# Fitting a minibinder to a tetratricopeptide repeat protein

The surface covered by this binder lies across several helices of a tetratricopeptide repeat protein from Zoogloea sp. It combines leucines, small alanines and a few aromatic rings with scattered polar side chains.

Target sequence: LSLSLDNLGQVAWARGALDEAETAYRESLDLRRQLAASGPDLPGAQDDLGYSLILLGLVEALRGELGLLREAETVLGALVRRFPDNPGYRAHWEQSKAALSAANDGPPAAGTSPA

Starting binder, 94 residues: SDEETERRIVEKVFELRRIRANGGDVEAMNEVLAQKYRDQIEFIDGNPNDSPEERRIKKIKALQYLNPFDLDVRASKRPDVQRLFEELMRVVSS

The two are predicted to dock like this:
């Protein structure tokens, strides 16, 4: 169900329907939070949670909200530390870091006068 | 145009889904991924008139077009696809 919701959200995103994408991604995230809470020994569930956090986090980043992307980086960073040789976990972690970089303020703002 | 470049990215997202639904031919997926990453880089960097905010929005949109199955195929050890992914991440982080 969560994968189908992620696919639905990505289709909606690709068509510019951000409200539909957000609805699907939030439902997927809720399900993945429930699965992740069922046991700390489920690294696949943590990876899925991190991915769902990235998808919804990118929608929220368009509104300047970074909390979900920071949570994704925390979850995926912990997963990479536990499984440093897993290229999929590392790729998701790098995606979360790139998302935070893209979503944050750019280089130091020219409007904050250094002089 | 930005609209045309984004349309090409979206078409490749759908093509990747079709390939996965039809048996997941890894070589075919890698070819589409290479093309998609090039289009994503062009989408971010291809318009010199973009404001910093317009470029920021493009980075966020381009990142949405990554998904777990794209990254699973990247682990297939095809160096040209890995290099394009790394370049995309560098562009997004710049």

The third helix of the binder lies against target W13, Y25, L58, L62 and a stretch from A98 to A103, while its first helix meets target N7, Q10, V11 and A14. All structures and outcomes here are computed by prediction rather than measured. Each trial makes two substitutions in the parent, the best design so far.

## Trial 1: K59E and Y65E

The consequence of K59E with Y65E is far weaker predicted binding. In the parent, binder K59 rests on target A102, and Y65 covers target W13 and A14. The variant has no reliable pose. Replacing a ring with a carboxylate plausibly suits that nonpolar patch poorly, though the charge reversal at 59 may also contribute.

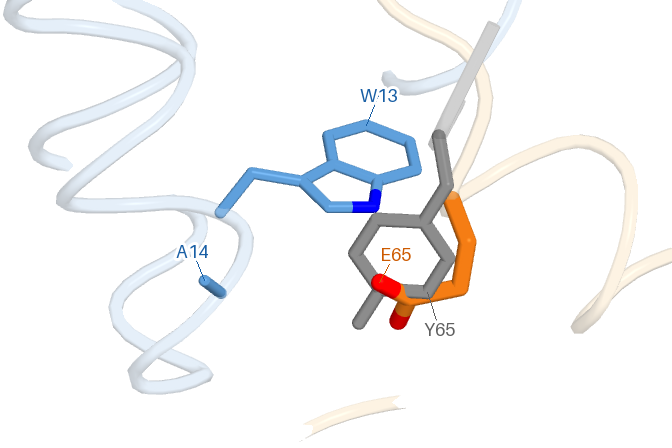
Y65E beside target W13 and A14, with the old side chain gray, the new one orange and target residues blue. Dashes in these pictures mark polar contacts in a single prediction; the text follows the consensus of the predictions, so the two can differ.

## Trial 2: Q64L and Y65W

The Q64L, Y65W variant is predicted to bind far worse, and cannot be placed with confidence. Binder Q64 lies among target W13, Y25 and L58, hydrogen bonding to Y25. Leucine cannot make that bond, and tryptophan may be too bulky at 65.

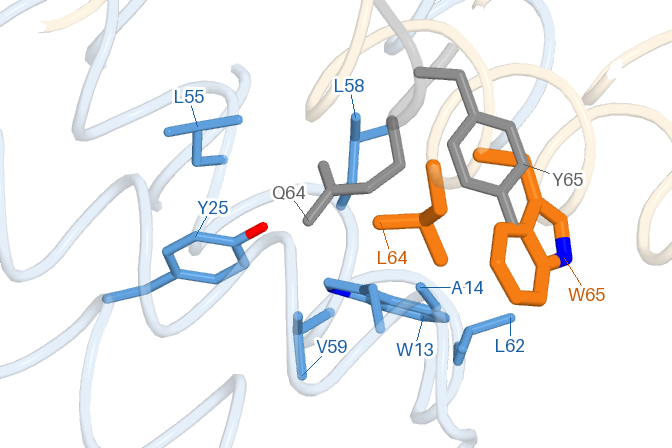
Q64L and Y65W among target W13, A14, Y25 and L58.

## Trial 3: R56G and I60V

With R56G and I60V, binding is expected to fall sharply, and no dependable pose emerges. Binder R56 hydrogen bonds to the target backbone at A61 and A103, while I60 nestles among target L58, A61, L62 and A103. Glycine removes the donor side chain, and valine probably leaves space unfilled.

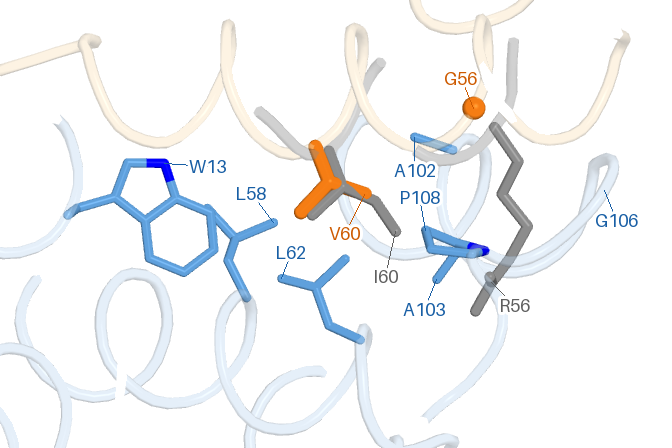
R56G and I60V near target L58, L62, A102 and A103.

## Trial 4: F14L and Y65F

For F14L with Y65F, the prediction is little change, so the parent stays. Binder L14 loses the contact that phenylalanine made with target V11, and F65 keeps target A14 but leaves W13. The tyrosine hydroxyl appears dispensable.

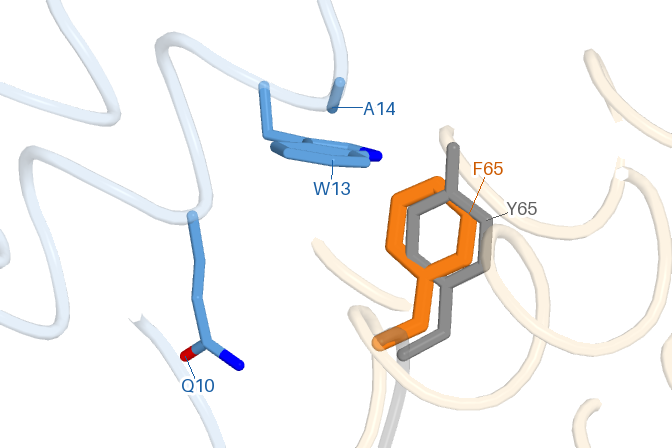
Y65F beside target Q10, W13 and A14.

## Trial 5: R56H and P68R

The predicted effect of R56H with P68R is unfavorable. The shorter H56 bonds to the target backbone at A102 and G106 instead of A61 and A103. Binder R68 keeps proline's contact with target Y51 and forms salt bridges with target D47 and D48, but approaches the like-charged R32. That repulsion or the displaced hydrogen bonds may outweigh the new charge pairs.

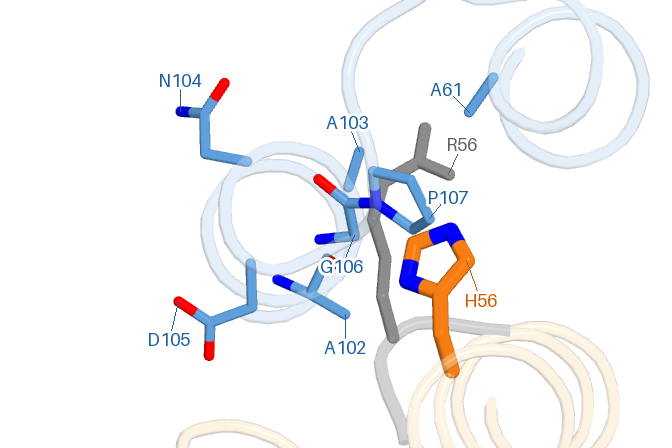
R56H beside target A61, A102, A103 and G106.

## Trial 6: K59A and I60M

K59A with I60M proves strongly detrimental to predicted binding, leaving the pose uncertain. Alanine probably falls short of target A102, and flexible methionine may fit the hollow by target L58 and L62 less well than branched isoleucine.

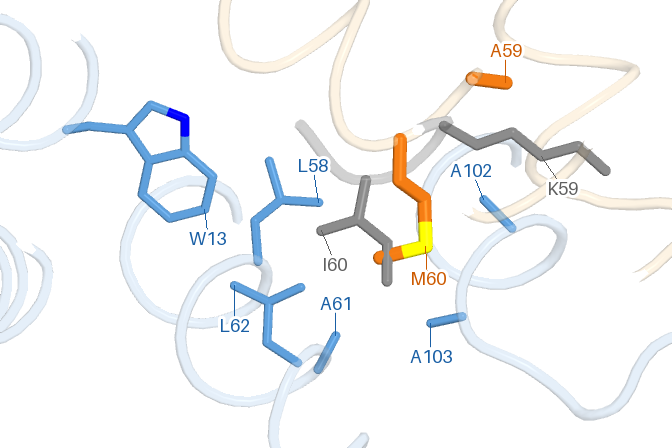
K59A and I60M, laid onto the parent's pose, near target L58, L62 and A102.

## Trial 7: R17K and Q64E

Under R17K and Q64E, predicted binding holds, and the parent is retained. Binder K17 preserves the hydrogen bond to target Q10 and adds one to N7. Binder E64 keeps glutamine's packing and its bond to target Y25, suggesting that a polar side chain of this shape fits whether charged or neutral.

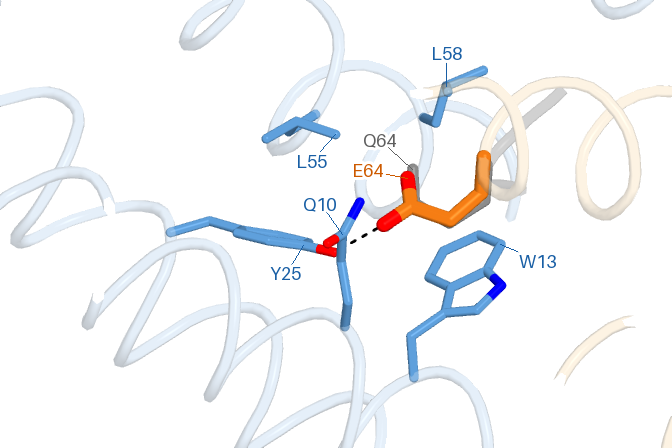
Q64E among target W13, Y25, L55 and L58.

## Trial 8: N67Q and S93N

The N67Q, S93N variant is predicted to bind about as well as the parent, which stays. Before and after, binder position 67 only grazes target Q10 and Y51, and position 93 only grazes target A98 and S101. Binder R56 loses its bond to target A61 at no evident cost.

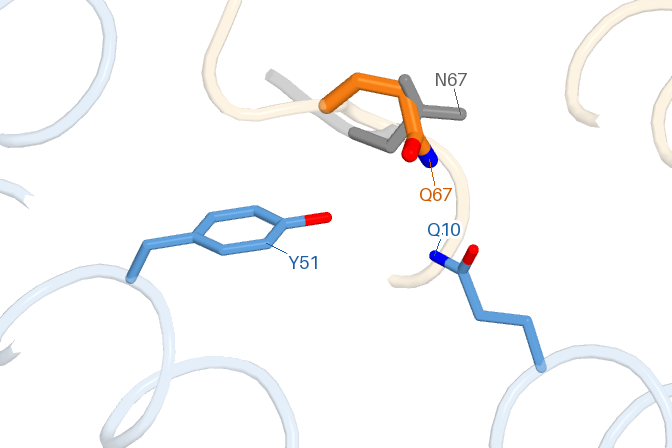
N67Q near target Q10 and Y51.

## Trial 9: L71A and S93K

With L71A and S93K, binding is expected to increase, and this variant becomes the parent. Binder A71 gives up leucine's packing against target A91 and H92. The long K93 reaches where serine could not, lying on target A98 and forming a salt bridge with target E94. That reach is a plausible benefit, although less bulk at 71 could also help.

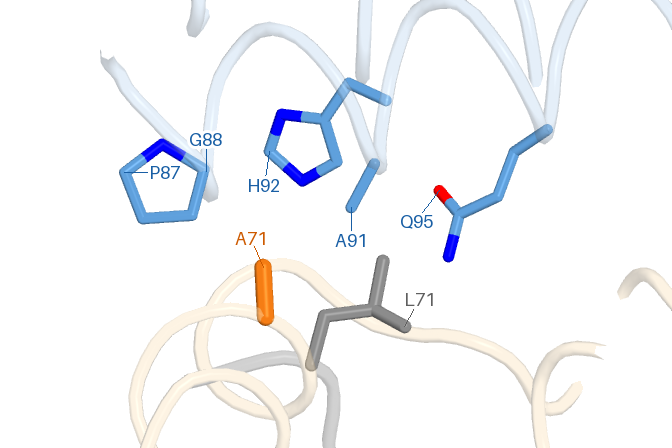
L71A near target P87, G88, A91 and H92.

## Trial 10: K59F and F85W

The K59F, F85W variant is predicted to bind far more weakly, and has no trustworthy pose. In this parent, binder K59 both rests on target A102 and pairs with target D105, and phenylalanine cannot supply the charge. Binder F85 hardly reaches target A91, so the larger tryptophan might instead disturb the binder's own packing.

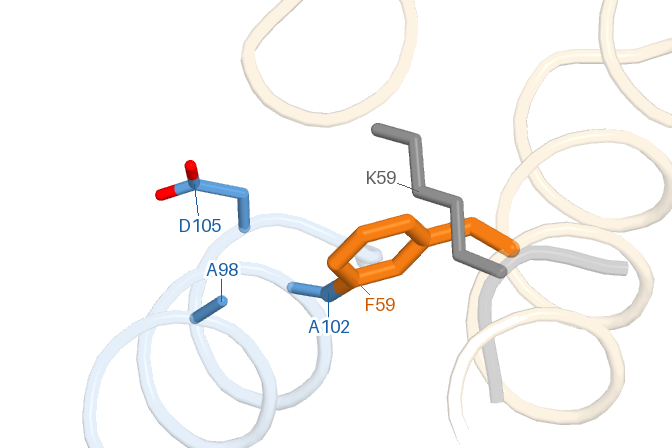
K59F beside target A98, A102 and D105.

## Trial 11: K61R and F85I

The predicted effect of K61R with F85I is neutral, and neither is kept. Binder R61 lies against target W13 as lysine did, offering a similar long, positive side chain. Binder I85 loses only a marginal contact with target A91.

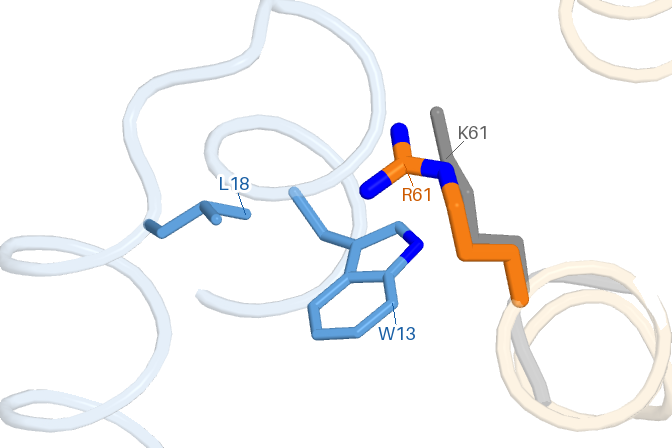
K61R beside target W13 and L18.

## Trial 12: R56M and A75I

R56M with A75I is strongly detrimental to modelled binding. Binder M56 touches target A103 and G106 but cannot reproduce arginine's hydrogen bonds to the target backbone. Binder I75 also loses alanine's contact with target P87. As in trials 3 and 5, a decline accompanies the removal of R56, though never as the only change.

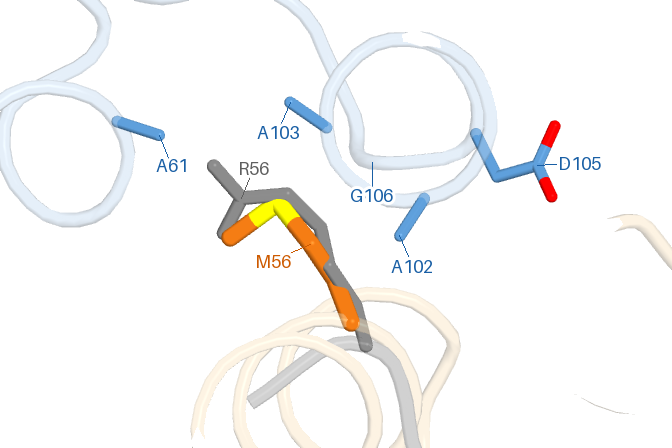
R56M beside target A61, A103, D105 and G106.

## Trial 13: E53S and Y65N

After E53S and Y65N, predicted binding worsens greatly and the pose is unresolved. Binder E53 only brushes target P107, whereas Y65 rests on target W13, making the lost ring the likelier cause. Among the replacements at 65, only the similarly sized phenylalanine appears in a variant that holds level.

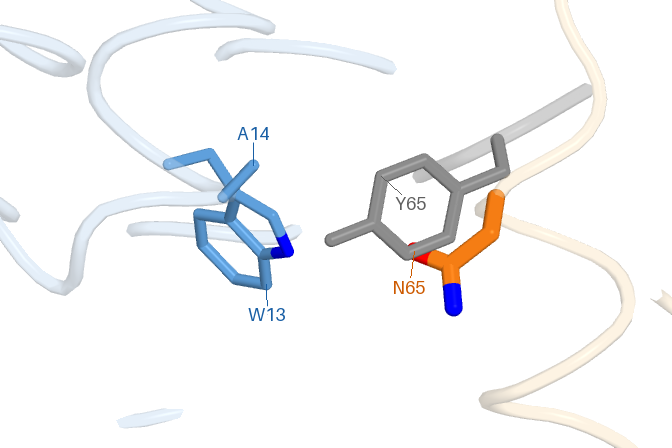
Y65N, laid onto the parent's pose, beside target W13 and A14.

## Trial 14: L63M and L66Q

The L63M, L66Q variant is predicted to bind far worse, with no convincing placement. Binder L63 fits between target L58, A98 and A99, and L66 lies against target Q95. Methionine changes the shape of the first contact and glutamine makes the second polar, so either could loosen the packing.

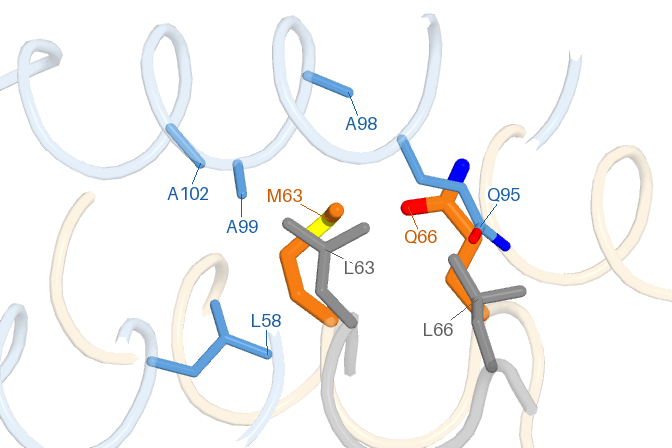
L63M and L66Q near target L58, Q95, A98 and A99.

## Trial 15: K61L and K93R

With K61L and K93R, binding is expected to decrease. Binder L61 still meets target W13. Binder R93 keeps the salt bridge with target E94, but leaves A98 and comes close to the positive K97, while binder L63 also loses target A98. Repulsion and poorer coverage of that alanine may explain the decline.

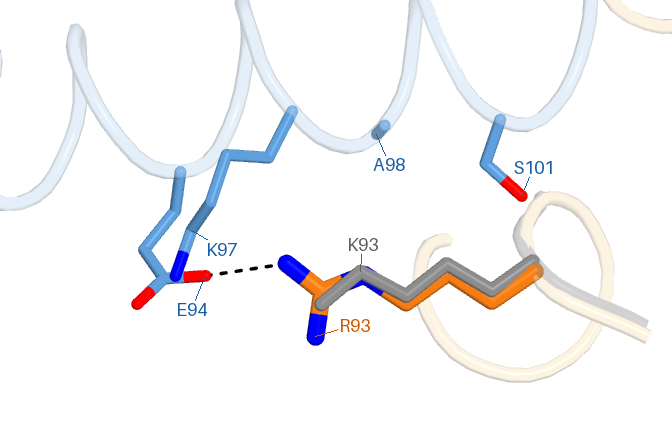
K93R among target E94, K97, A98 and S101.

## Trial 16: R8K and M89N

For R8K with M89N, predicted binding is much stronger, and both are carried forward. Neither new side chain contacts the target consistently, although binder M89 had skimmed target E94, Q95 and A98. The pose shifts: binder E6 pairs with target R15, V10 meets target V11 and I60 meets target A103. Meanwhile, binder R56 and Q64 lose their bonds to target A103 and Y25, and Y65 leaves target W13. The contacts do not clearly explain so large a gain.

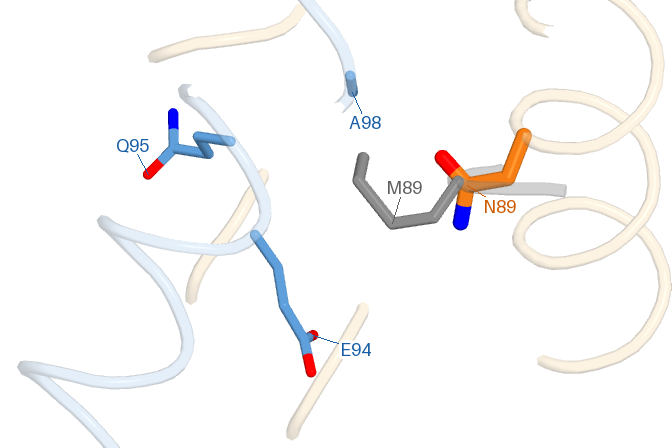
M89N near target E94, Q95 and A98.

## Trial 17: L33F and N67I

The predicted effect of L33F with N67I is favorable, making this variant the parent. Binder position 33 stays clear of the target. At 67, asparagine's contact with target L55 and hydrogen bond to Q95 give way to isoleucine packing against target Y51 and Q95, plausibly a better match for the tyrosine ring. The pose shifts again, bringing binder V10 and F14 onto target A14 and breaking the salt bridge with target R15.

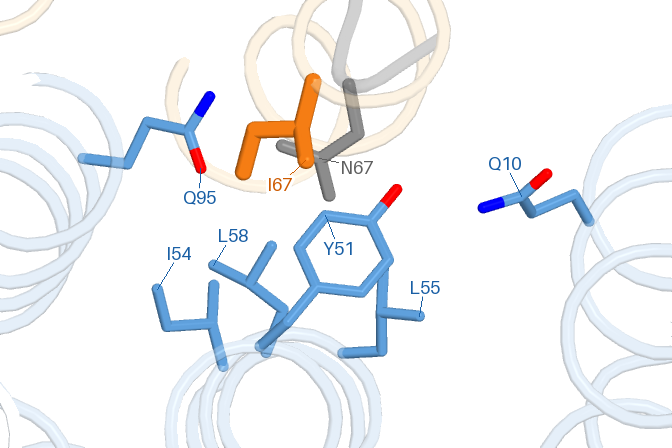
N67I among target Y51, L55 and Q95.

## Trial 18: I67A and P79E

I67A with P79E is strongly detrimental to predicted binding. Binder A67 makes a backbone hydrogen bond to target Y51 but loses isoleucine's packing on Y51 and Q95. The pose moves, and binder V10 and F14 lose their hold on target A14. Position 79 has no lasting target contact, so the missing bulk at 67 is the more direct explanation, though losing proline could alter the binder's shape.

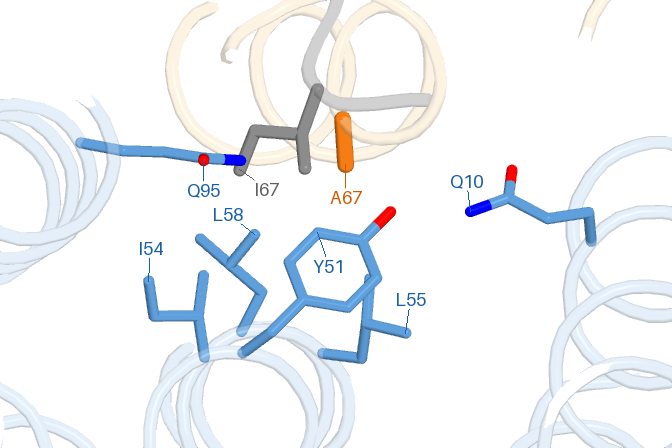
I67A among target Y51, L55 and Q95.

## What the target asks of a binder

The best design comes from trial 17 and carries R8K, L33F, N67I, L71A, M89N and S93K. It is predicted to bind far better than the starting binder, with a confidently modelled interface.

Final binder: SDEETERKIVEKVFELRRIRANGGDVEAMNEVFAQKYRDQIEFIDGNPNDSPEERRIKKIKALQYLIPFDADVRASKRPDVQRLFEELNRVVKS

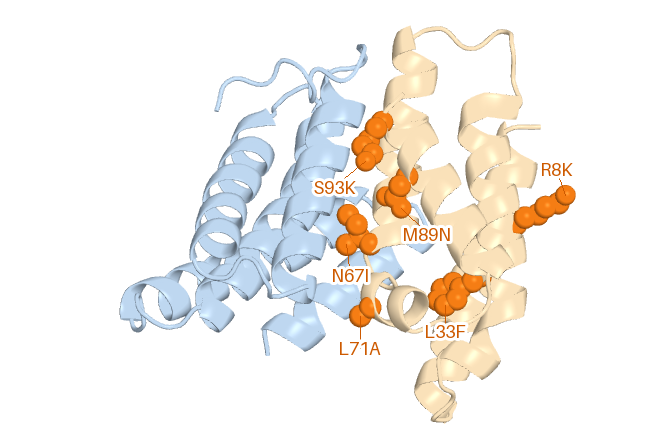
The final complex, with the target pale blue, the binder pale orange and side chains that differ from the start as orange spheres.

Because substitutions come in pairs, preferences at single positions remain inferences. The predictions favor an interface carried by the binder's third helix, with branched nonpolar side chains at its center: I60 against target L58, A61, L62 and A103, L63 against target L58, A98 and A99, and I67 against target Y51 and Q95. Binder position 64 suits glutamine or glutamate, which can hydrogen bond to target Y25, and position 65 suits tyrosine or phenylalanine near target W13 and A14.

Around this core, the predictions favor arginine at binder position 56 to reach the target backbone, and lysines at 59 and 93 to lie along target A102 and A98. Binder positions 14, 17 and 61 appear to accept conservative changes. The predictions disfavor shrinking or reshaping the central side chains, placing a small polar or charged residue at 65, and bringing arginine close to target R32 or K97.